Q: What is the target, and where does the binder sit on it?

A: It is a YecR-like lipoprotein from Enterobacteriaceae. The modelled site spans a helical face, neighbouring strands and loops, and part of the C-terminal tail.

Q: Here is the target sequence: MKRVLIAATLLLLAGCTITKEAEVSSVDTTSGVVRLSFNQQMMQTARYDEYVAQGTANKQCQQLGYATAVAFGQPVQTCSLISGSGCMNTKITIQYQCRGIAIDPNRAAW

And here is the starting binder, a nanobody: QVQLVESGGGLVQPGGSLRLSCAASGFMISNARMTWVRQAPGKGPEWIADISTEGKHYRDDSTKGRFTISRDNAKNTLYLQMTSLKPEDTALYYCTAIEILNNNFLNAKDYRGPGTQVTVSS

Folding the sequences together gives this model.
């Protein structure tokens, strides 16, 4: 009982930092920009796995016919839930530019 | 006179290994995002791995760690080490480069090699 409570308390103290999965939130096919987003609540430090995010963006750009995605700028923060004069939830958005010359698929032999 | 030339492809048995090379001339690969892409017959291009200008490596999980990207800036050459090859890895493998000039993607230039064929078959 006491050992379980101590372990739970330590987990709660570490719970101020949480890993979020950045998910595709928009795709601008005209500009070739892919945006990935995750949310950070007040009193929470959220982080994301940049390696996984890069892979997600690359796959999206591949579906649009590009070779890869290149991150640009700094992550954008917007308040998605306001309470009084404070922000209760922040949306973090990472922007990727799709780039790279794709092979013409009609050159494949069948 | 920018050129990318891939080599090291060929016929290999399942379970075998190959190392592909992409020799660059006319620009410094240290100033470019370098990418390996493959294209199997009748399919669209498939991203395999990247290396950023800062040297960070990214791989597609579908190869399950069998492929490793690397570069040698002194030789101006990009590599792809492939192990545990399977018939579904059969494709034209080519490298692409996004040369970033003055840290400005608006001035970036895209290059692509003609590719090297990898065939995994009994």
């Amino acid at each position: 009982m006491k050992r379980v409570l101590i372990a739970a308390t330590l987990l709660l103290l570490a719970g101020c930092t949480i890993t979020k999965e950045a998910e595709v939130s928009s795709v601008d096919t005209t500009s070739g920009v892919v945006r990935l987003s995750f949310n950070q609540q007040m009193m929470q430090t959220a982080r994301y796995d940049e390696y996984v995010a890069q892979g997600t963006a690359n796959k999206q750009c591949q579906q649009l016919g590009y070779a890869t995605a290149v991150a640009f700028g700094q992550p954008v923060q917007t308040c998605s839930l306001i309470s009084g004069s404070g922000c209760m939830n922040t949306k973090i958005t990472i922007q990727y530019q799709c780039r790279g010359i794709a092979i013409d698929p009609n050159r494949a032999a069948w | 006179q920018v050129q990318l030339v891939e080599s090291g492809g060929g016929l290999v048995q399942p379970g075998g290994s190959l190392r592909l090379s992409c020799a660059a001339s006319g620009f410094m690969i240290s100033n470019a995002r370098m990418t390996w892409v493959r294209q199997a017959p009748g399919k669209g291009p498939e991203w395999i791995a990247d290396i950023s200008t800062e040297g960070k490596h990214y791989r597609d999980d579908s190869t399950k760690g069998r492929f490793t990207i690397s570069r040698d800036n002194a030789k101006n050459t990009l590599y792809l080490q492939m192990t545990s090859l399977k018939p579904e890895d059969t494709a034209l493998y080519y490298c692409t480069a996004i040369e970033i000039l003055n840290n400005n993607f608006l001035n970036a230039k895209d290059y692509r090699g003609p590719g090297t064929q990898v065939t995994v078959s009994s």

How should I read the comparisons?

A: Structures and outcomes are computed rather than measured, with each effect drawn from comparing predicted interfaces. Every design is set against the parent, meaning the best design so far. Residues are numbered sequentially along each chain, not by an antibody scheme.

Q: What happens with His57Glu, in the binder's CDR2?

A: The modelled interaction gets stronger, and this design becomes the parent. The starting nanobody cannot be placed reliably on the target, whereas this one can. Glu57 itself only grazes the target's Tyr51, so its direct contacts do not explain the gain.

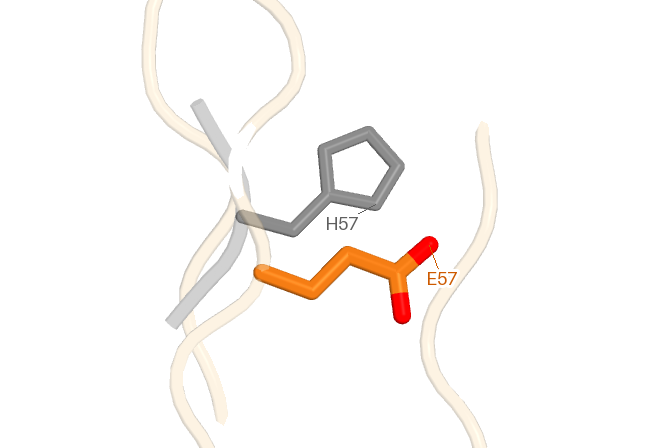
His57Glu, with no target residue near enough to draw; close-ups show the old side chain in gray, the new one in orange and target residues in blue. The close-ups each come from a single predicted structure, whose polar contacts are dashed; a bond that most other predictions lack is treated as absent in the text.

Q: How does Ile98Trp, in CDR3, fare?

A: It comes out far behind in the prediction. In the parent, Ile98 rests against the target's Arg99; with tryptophan there, the nanobody has no dependable placement. The large indole ring probably needs more room than this spot offers.

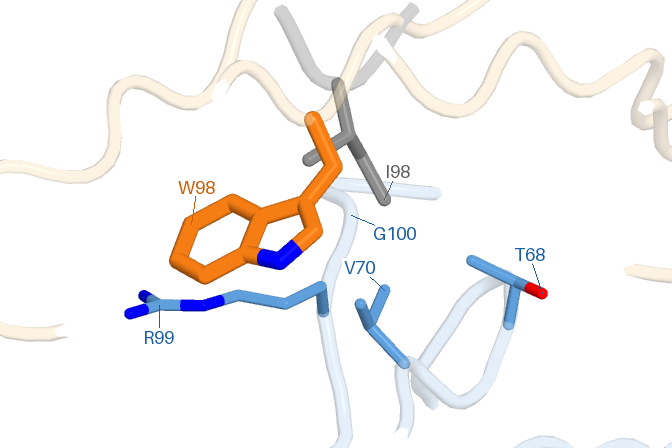
Ile98Trp, shown with target residues Thr68, Val70, Arg99 and Gly100.

Q: And Asp110Pro, further along CDR3?

A: The calculation heavily disfavors it. The parent's Asp110 forms a salt bridge with target Arg99 and lies against target Ile101, while the proline design yields no trustworthy complex. Proline removes the negative charge and restricts the backbone, and either change could contribute.

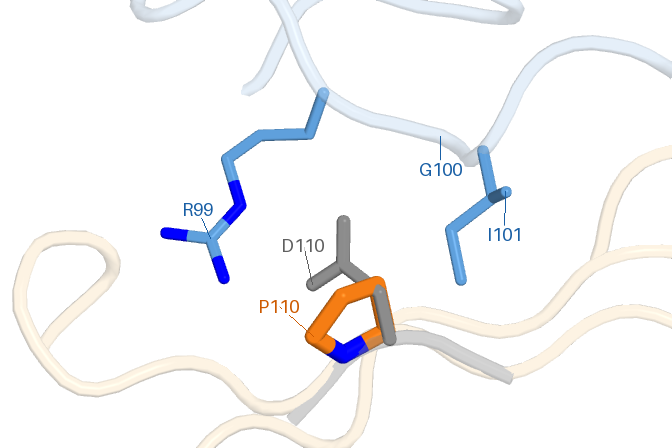
Asp110Pro laid onto the parent's pose, with target residues Arg99, Gly100 and Ile101.

Q: What does Asp50Gln do in CDR2?

A: This design is expected to be a weaker binder. Asp50 hydrogen-bonds to the target's Asn58 and Thr68, linking helix and strand, but glutamine keeps only the bond to Thr68. Binder Trp47 also loses its contact with target Lys59, and binder Arg59 its backbone hydrogen bond with target Tyr51. The longer, neutral side chain may nudge this face of the nanobody away from the helix.

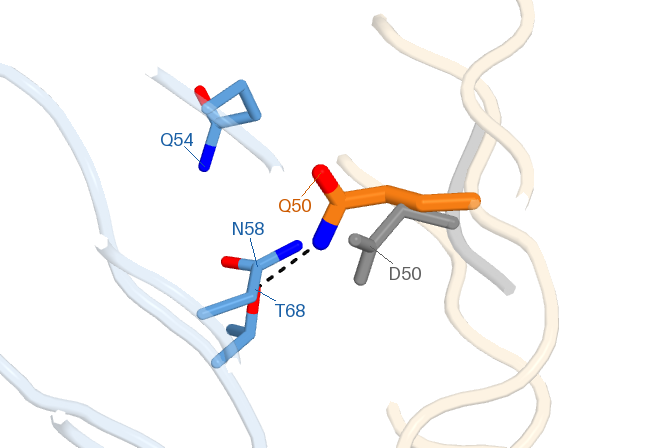
Asp50Gln beside the target's Gln54, Asn58 and Thr68.

Q: What about Asp50Gly at the same position?

A: The modelled interaction gets much weaker, and the binder's position becomes uncertain. Glycine has no side chain to reach the target's Asn58 or Thr68, and it may loosen the local backbone too. Together with the glutamine result, this suggests that keeping part of the hydrogen bonding costs less than giving it all up.

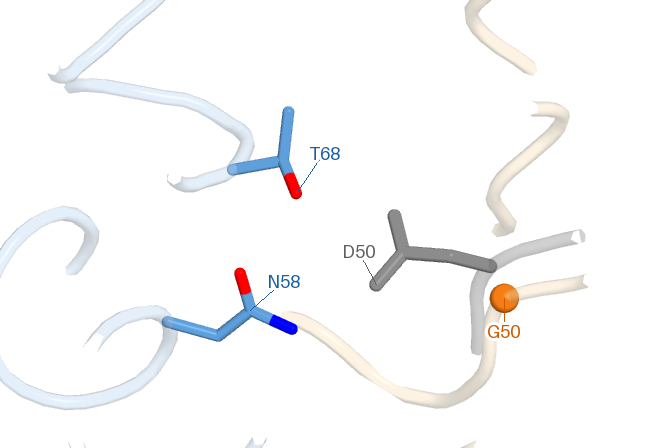
Asp50Gly beside the target's Asn58 and Thr68.

Q: How does Phe105Ser, in CDR3, compare?

A: It comes out about level in the prediction, so the parent stays. Phe105 lies against the target's Phe72 and Gln97 and makes a backbone hydrogen bond with its Arg99. Serine instead hydrogen-bonds to the backbone of target Ala71. Elsewhere, binder Arg33, Leu106 and Asp110 gain contacts with target Thr68, Phe72 and Arg99 respectively, while binder Glu46 parts from target Gln62. These shifts seem to cancel, with Leu106 perhaps standing in for the missing ring.

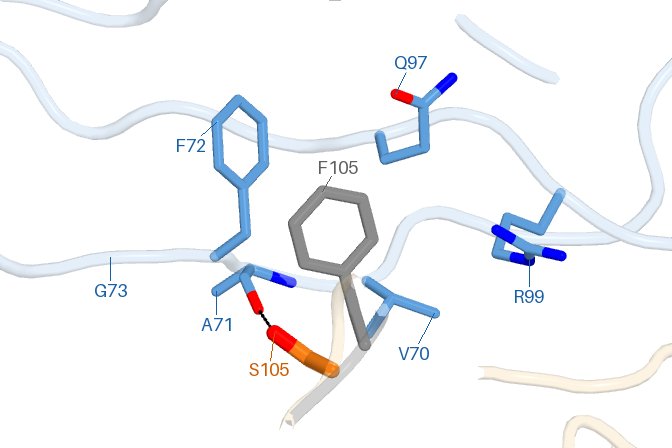
Phe105Ser with target residues including Val70, Ala71, Phe72, Gln97 and Arg99.

Q: What is the effect of Tyr58Thr, in CDR2?

A: The design falls far behind its parent in the prediction. Tyr58 lies along the target helix, touching Glu50, Tyr51 and Gln54 and hydrogen-bonding to Glu50. With threonine, no reliable arrangement of the two proteins emerges. Threonine has a hydroxyl too, but it is probably too short to reach the same partner or cover the same surface.

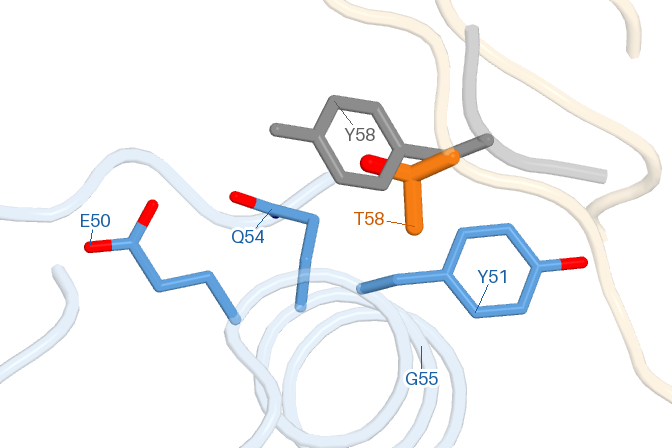
Tyr58Thr with the target's Glu50, Tyr51, Gln54 and Gly55.

Q: And Tyr58Asn?

A: It is strongly disfavored by the calculation, again without a credible placement. Asparagine can donate and accept hydrogen bonds, but it lacks tyrosine's length and broad ring. Polarity alone appears insufficient against this stretch of the target helix.

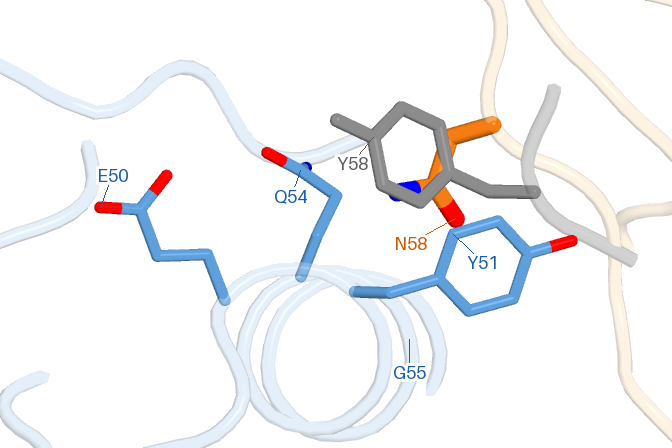
Tyr58Asn with the target's Glu50, Tyr51, Gln54 and Gly55.

Q: Where does Ile98Glu, in CDR3, land?

A: A much weaker binder is expected. Isoleucine's contact with target Arg99 gives way to a complex too uncertain to interpret. An acid near an arginine can look attractive, but arginine also has a hydrocarbon stem that suits nonpolar neighbours. Glutamate may pay for shedding water here without reaching a good salt-bridge geometry.

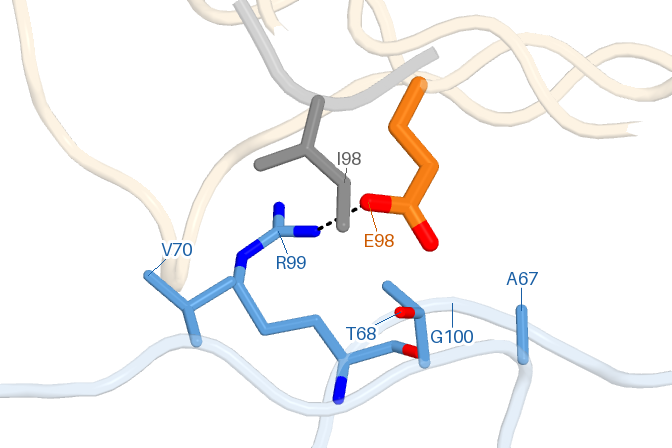
Ile98Glu among target residues Ala67, Thr68, Val70, Arg99 and Gly100.

Q: What comes of Phe105Pro, in the same loop?

A: It is favored by the calculation and joins His57Glu in the new parent. Position 105 keeps touching target Phe72 and picks up Val70, giving up Gln97 and the backbone hydrogen bond with Arg99. Binder Arg33, Leu106 and Asp110 gain the same contacts as in the serine design, so those alone are unlikely to explain the advantage. Proline's compact nonpolar ring may fit well against the target's Val70 and Phe72 while steadying the loop.

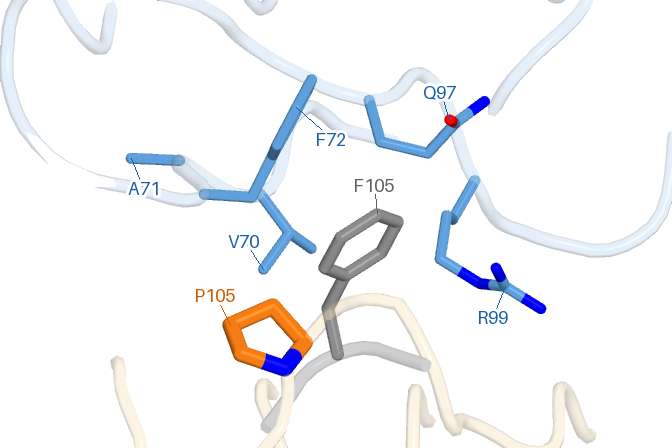
Phe105Pro among target residues Val70, Ala71, Phe72, Gln97 and Arg99.

Q: On that parent, what does Tyr58Phe do in CDR2?

A: The modelled interaction weakens sharply. The ring still meets the target's Tyr51 and Gln54, but both the hydrogen bond and the packing with Glu50 disappear. Binder Asp110 also loses touch with target Ile101. Since the edit removes only a hydroxyl, that group looks important. The threonine and asparagine designs suggest that it also needs the ring to hold it in place.

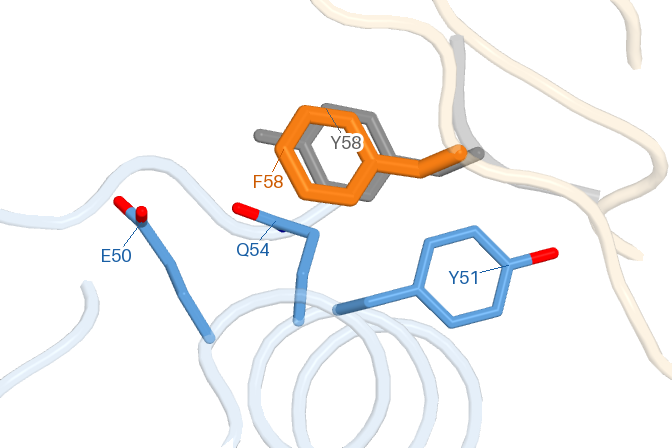
Tyr58Phe next to the target's Glu50, Tyr51 and Gln54.

Q: How about Ile98Asp, in CDR3?

A: It trails by a wide margin in the prediction. In this parent, Ile98 nestles against the target's Val70, Arg99 and Gly100, whereas the aspartate design cannot be positioned with confidence. As with glutamate, the likely problem is a charge placed where nonpolar packing is preferred.

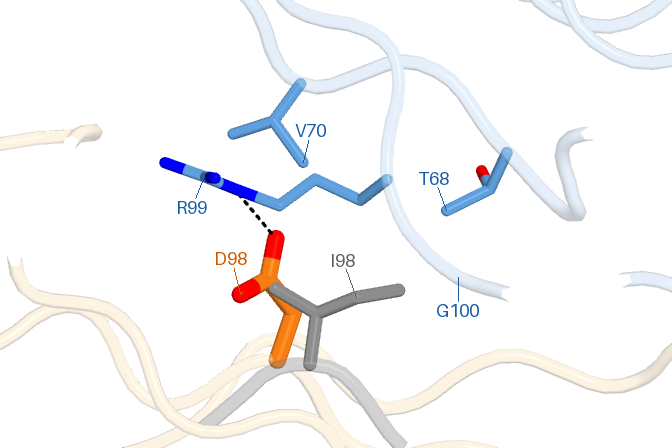
Ile98Asp, shown with target residues Thr68, Val70, Arg99 and Gly100.

Q: And Ile98Val?

A: This design is expected to be a stronger binder, and the edit is carried forward. Valine keeps the contact with target Arg99 but not those with Val70 and Gly100. Binder Asp110 also stops packing against Arg99, though their salt bridge remains. The contacts do not account for the gain. Valine stays nonpolar and branched while being one carbon smaller, which might let the loop settle more comfortably.

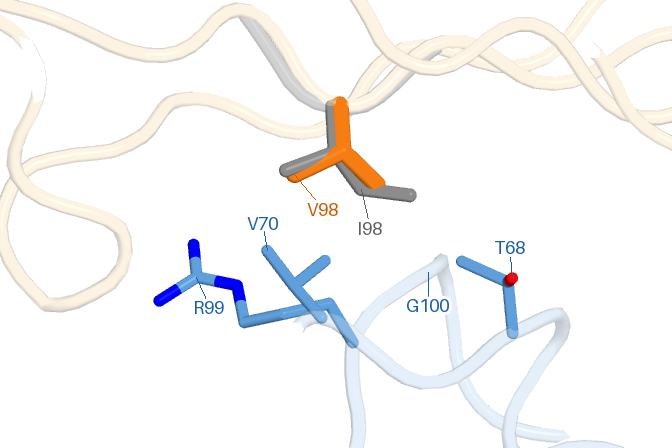
Ile98Val, shown with target residues Thr68, Val70, Arg99 and Gly100.

Q: What follows from Thr96Met, at the base of CDR3?

A: The calculation strongly disfavors it. Thr96 touches target Ala67, and methionine keeps that contact while reaching Ile101. Binder Gln39 also meets target Ile103, and binder Asp110 gains a hydrogen bond to the backbone of target Gly100. These additions leave the setback unexplained. Possibly the short, branched threonine supports the base of the loop better than a long, flexible chain does.

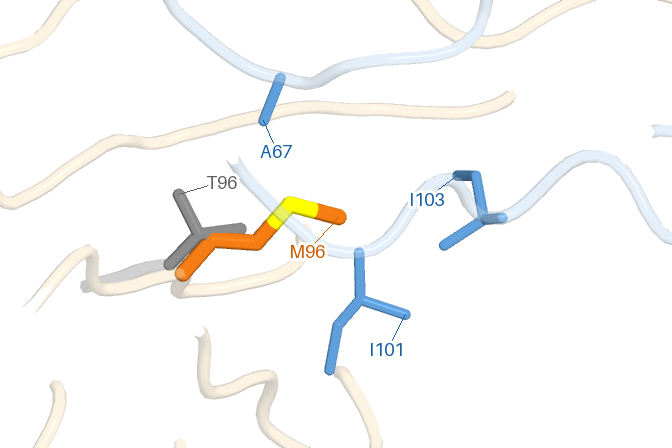
Thr96Met near the target's Ala67, Ile101 and Ile103.

Q: How does Asp110Ser, in CDR3, turn out?

A: It comes out behind in the prediction. Serine stays against target Gly100 and hydrogen-bonds to its backbone, but the salt bridge with target Arg99 is gone. A backbone hydrogen bond with that arginine also passes from binder Ala108 to Leu106. A small, neutral polar group seems to make up only partly for the lost charge pairing.

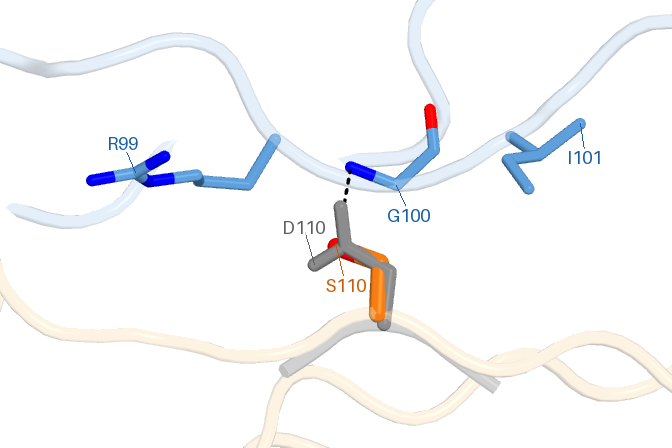
Asp110Ser near the target's Arg99, Gly100 and Ile101.

Q: And Asp110Tyr?

A: The modelled interaction becomes far weaker. Where aspartate pairs with target Arg99 and sits against Gly100, tyrosine leaves the nanobody without a convincing placement. It lacks the charge, as serine and proline do, and its bulk is probably hard to accommodate so close to the target's backbone.

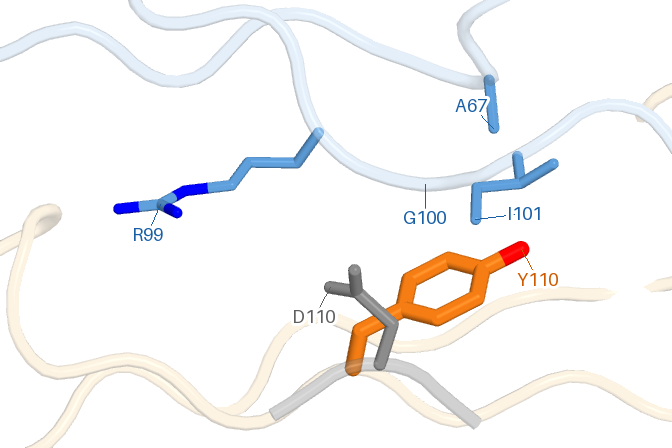
Asp110Tyr near the target's Ala67, Arg99, Gly100 and Ile101.

Q: Which design ranks highest overall?

A: The one carrying His57Glu, Phe105Pro and Ile98Val. It is far ahead of the start in the prediction, although confidence in its modelled interface is only moderate and real binding is unknown.

Its sequence is: QVQLVESGGGLVQPGGSLRLSCAASGFMISNARMTWVRQAPGKGPEWIADISTEGKEYRDDSTKGRFTISRDNAKNTLYLQMTSLKPEDTALYYCTAVEILNNNPLNAKDYRGPGTQVTVSS

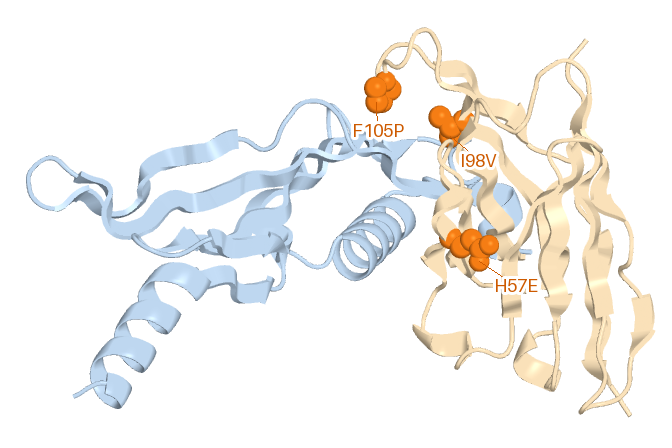
The whole final complex, with the target pale blue, the binder pale orange and the side chains that differ from the start as orange spheres.

Q: What does this target want from a binder?

A: Along the target helix, the predictions favor tyrosine at binder position 58, with its ring on the target's Tyr51 and Gln54 and its hydroxyl reaching Glu50. They also favor aspartate at binder position 50, bridging target Asn58 and Thr68. Glutamate is preferred to histidine at 57, for unclear reasons. The binder's framework adds Trp47 against the helix and Asp60 in a salt bridge with target Lys59, though no edit tests either.

Around the target's Arg99, the calculation prefers aspartate at binder position 110 for the salt bridge, a small nonpolar side chain at 98, and threonine over methionine at 96. Position 105 is more tolerant: serine matches phenylalanine, and proline, against target Val70 and Phe72, is favored over both.

The predictions argue against bulk or acids at 98, removing the charge at 110, lengthening or deleting the side chain at 50, and trimming Tyr58 even by its hydroxyl. They favor side chains of fitting size and chemistry over those that simply touch more of the target.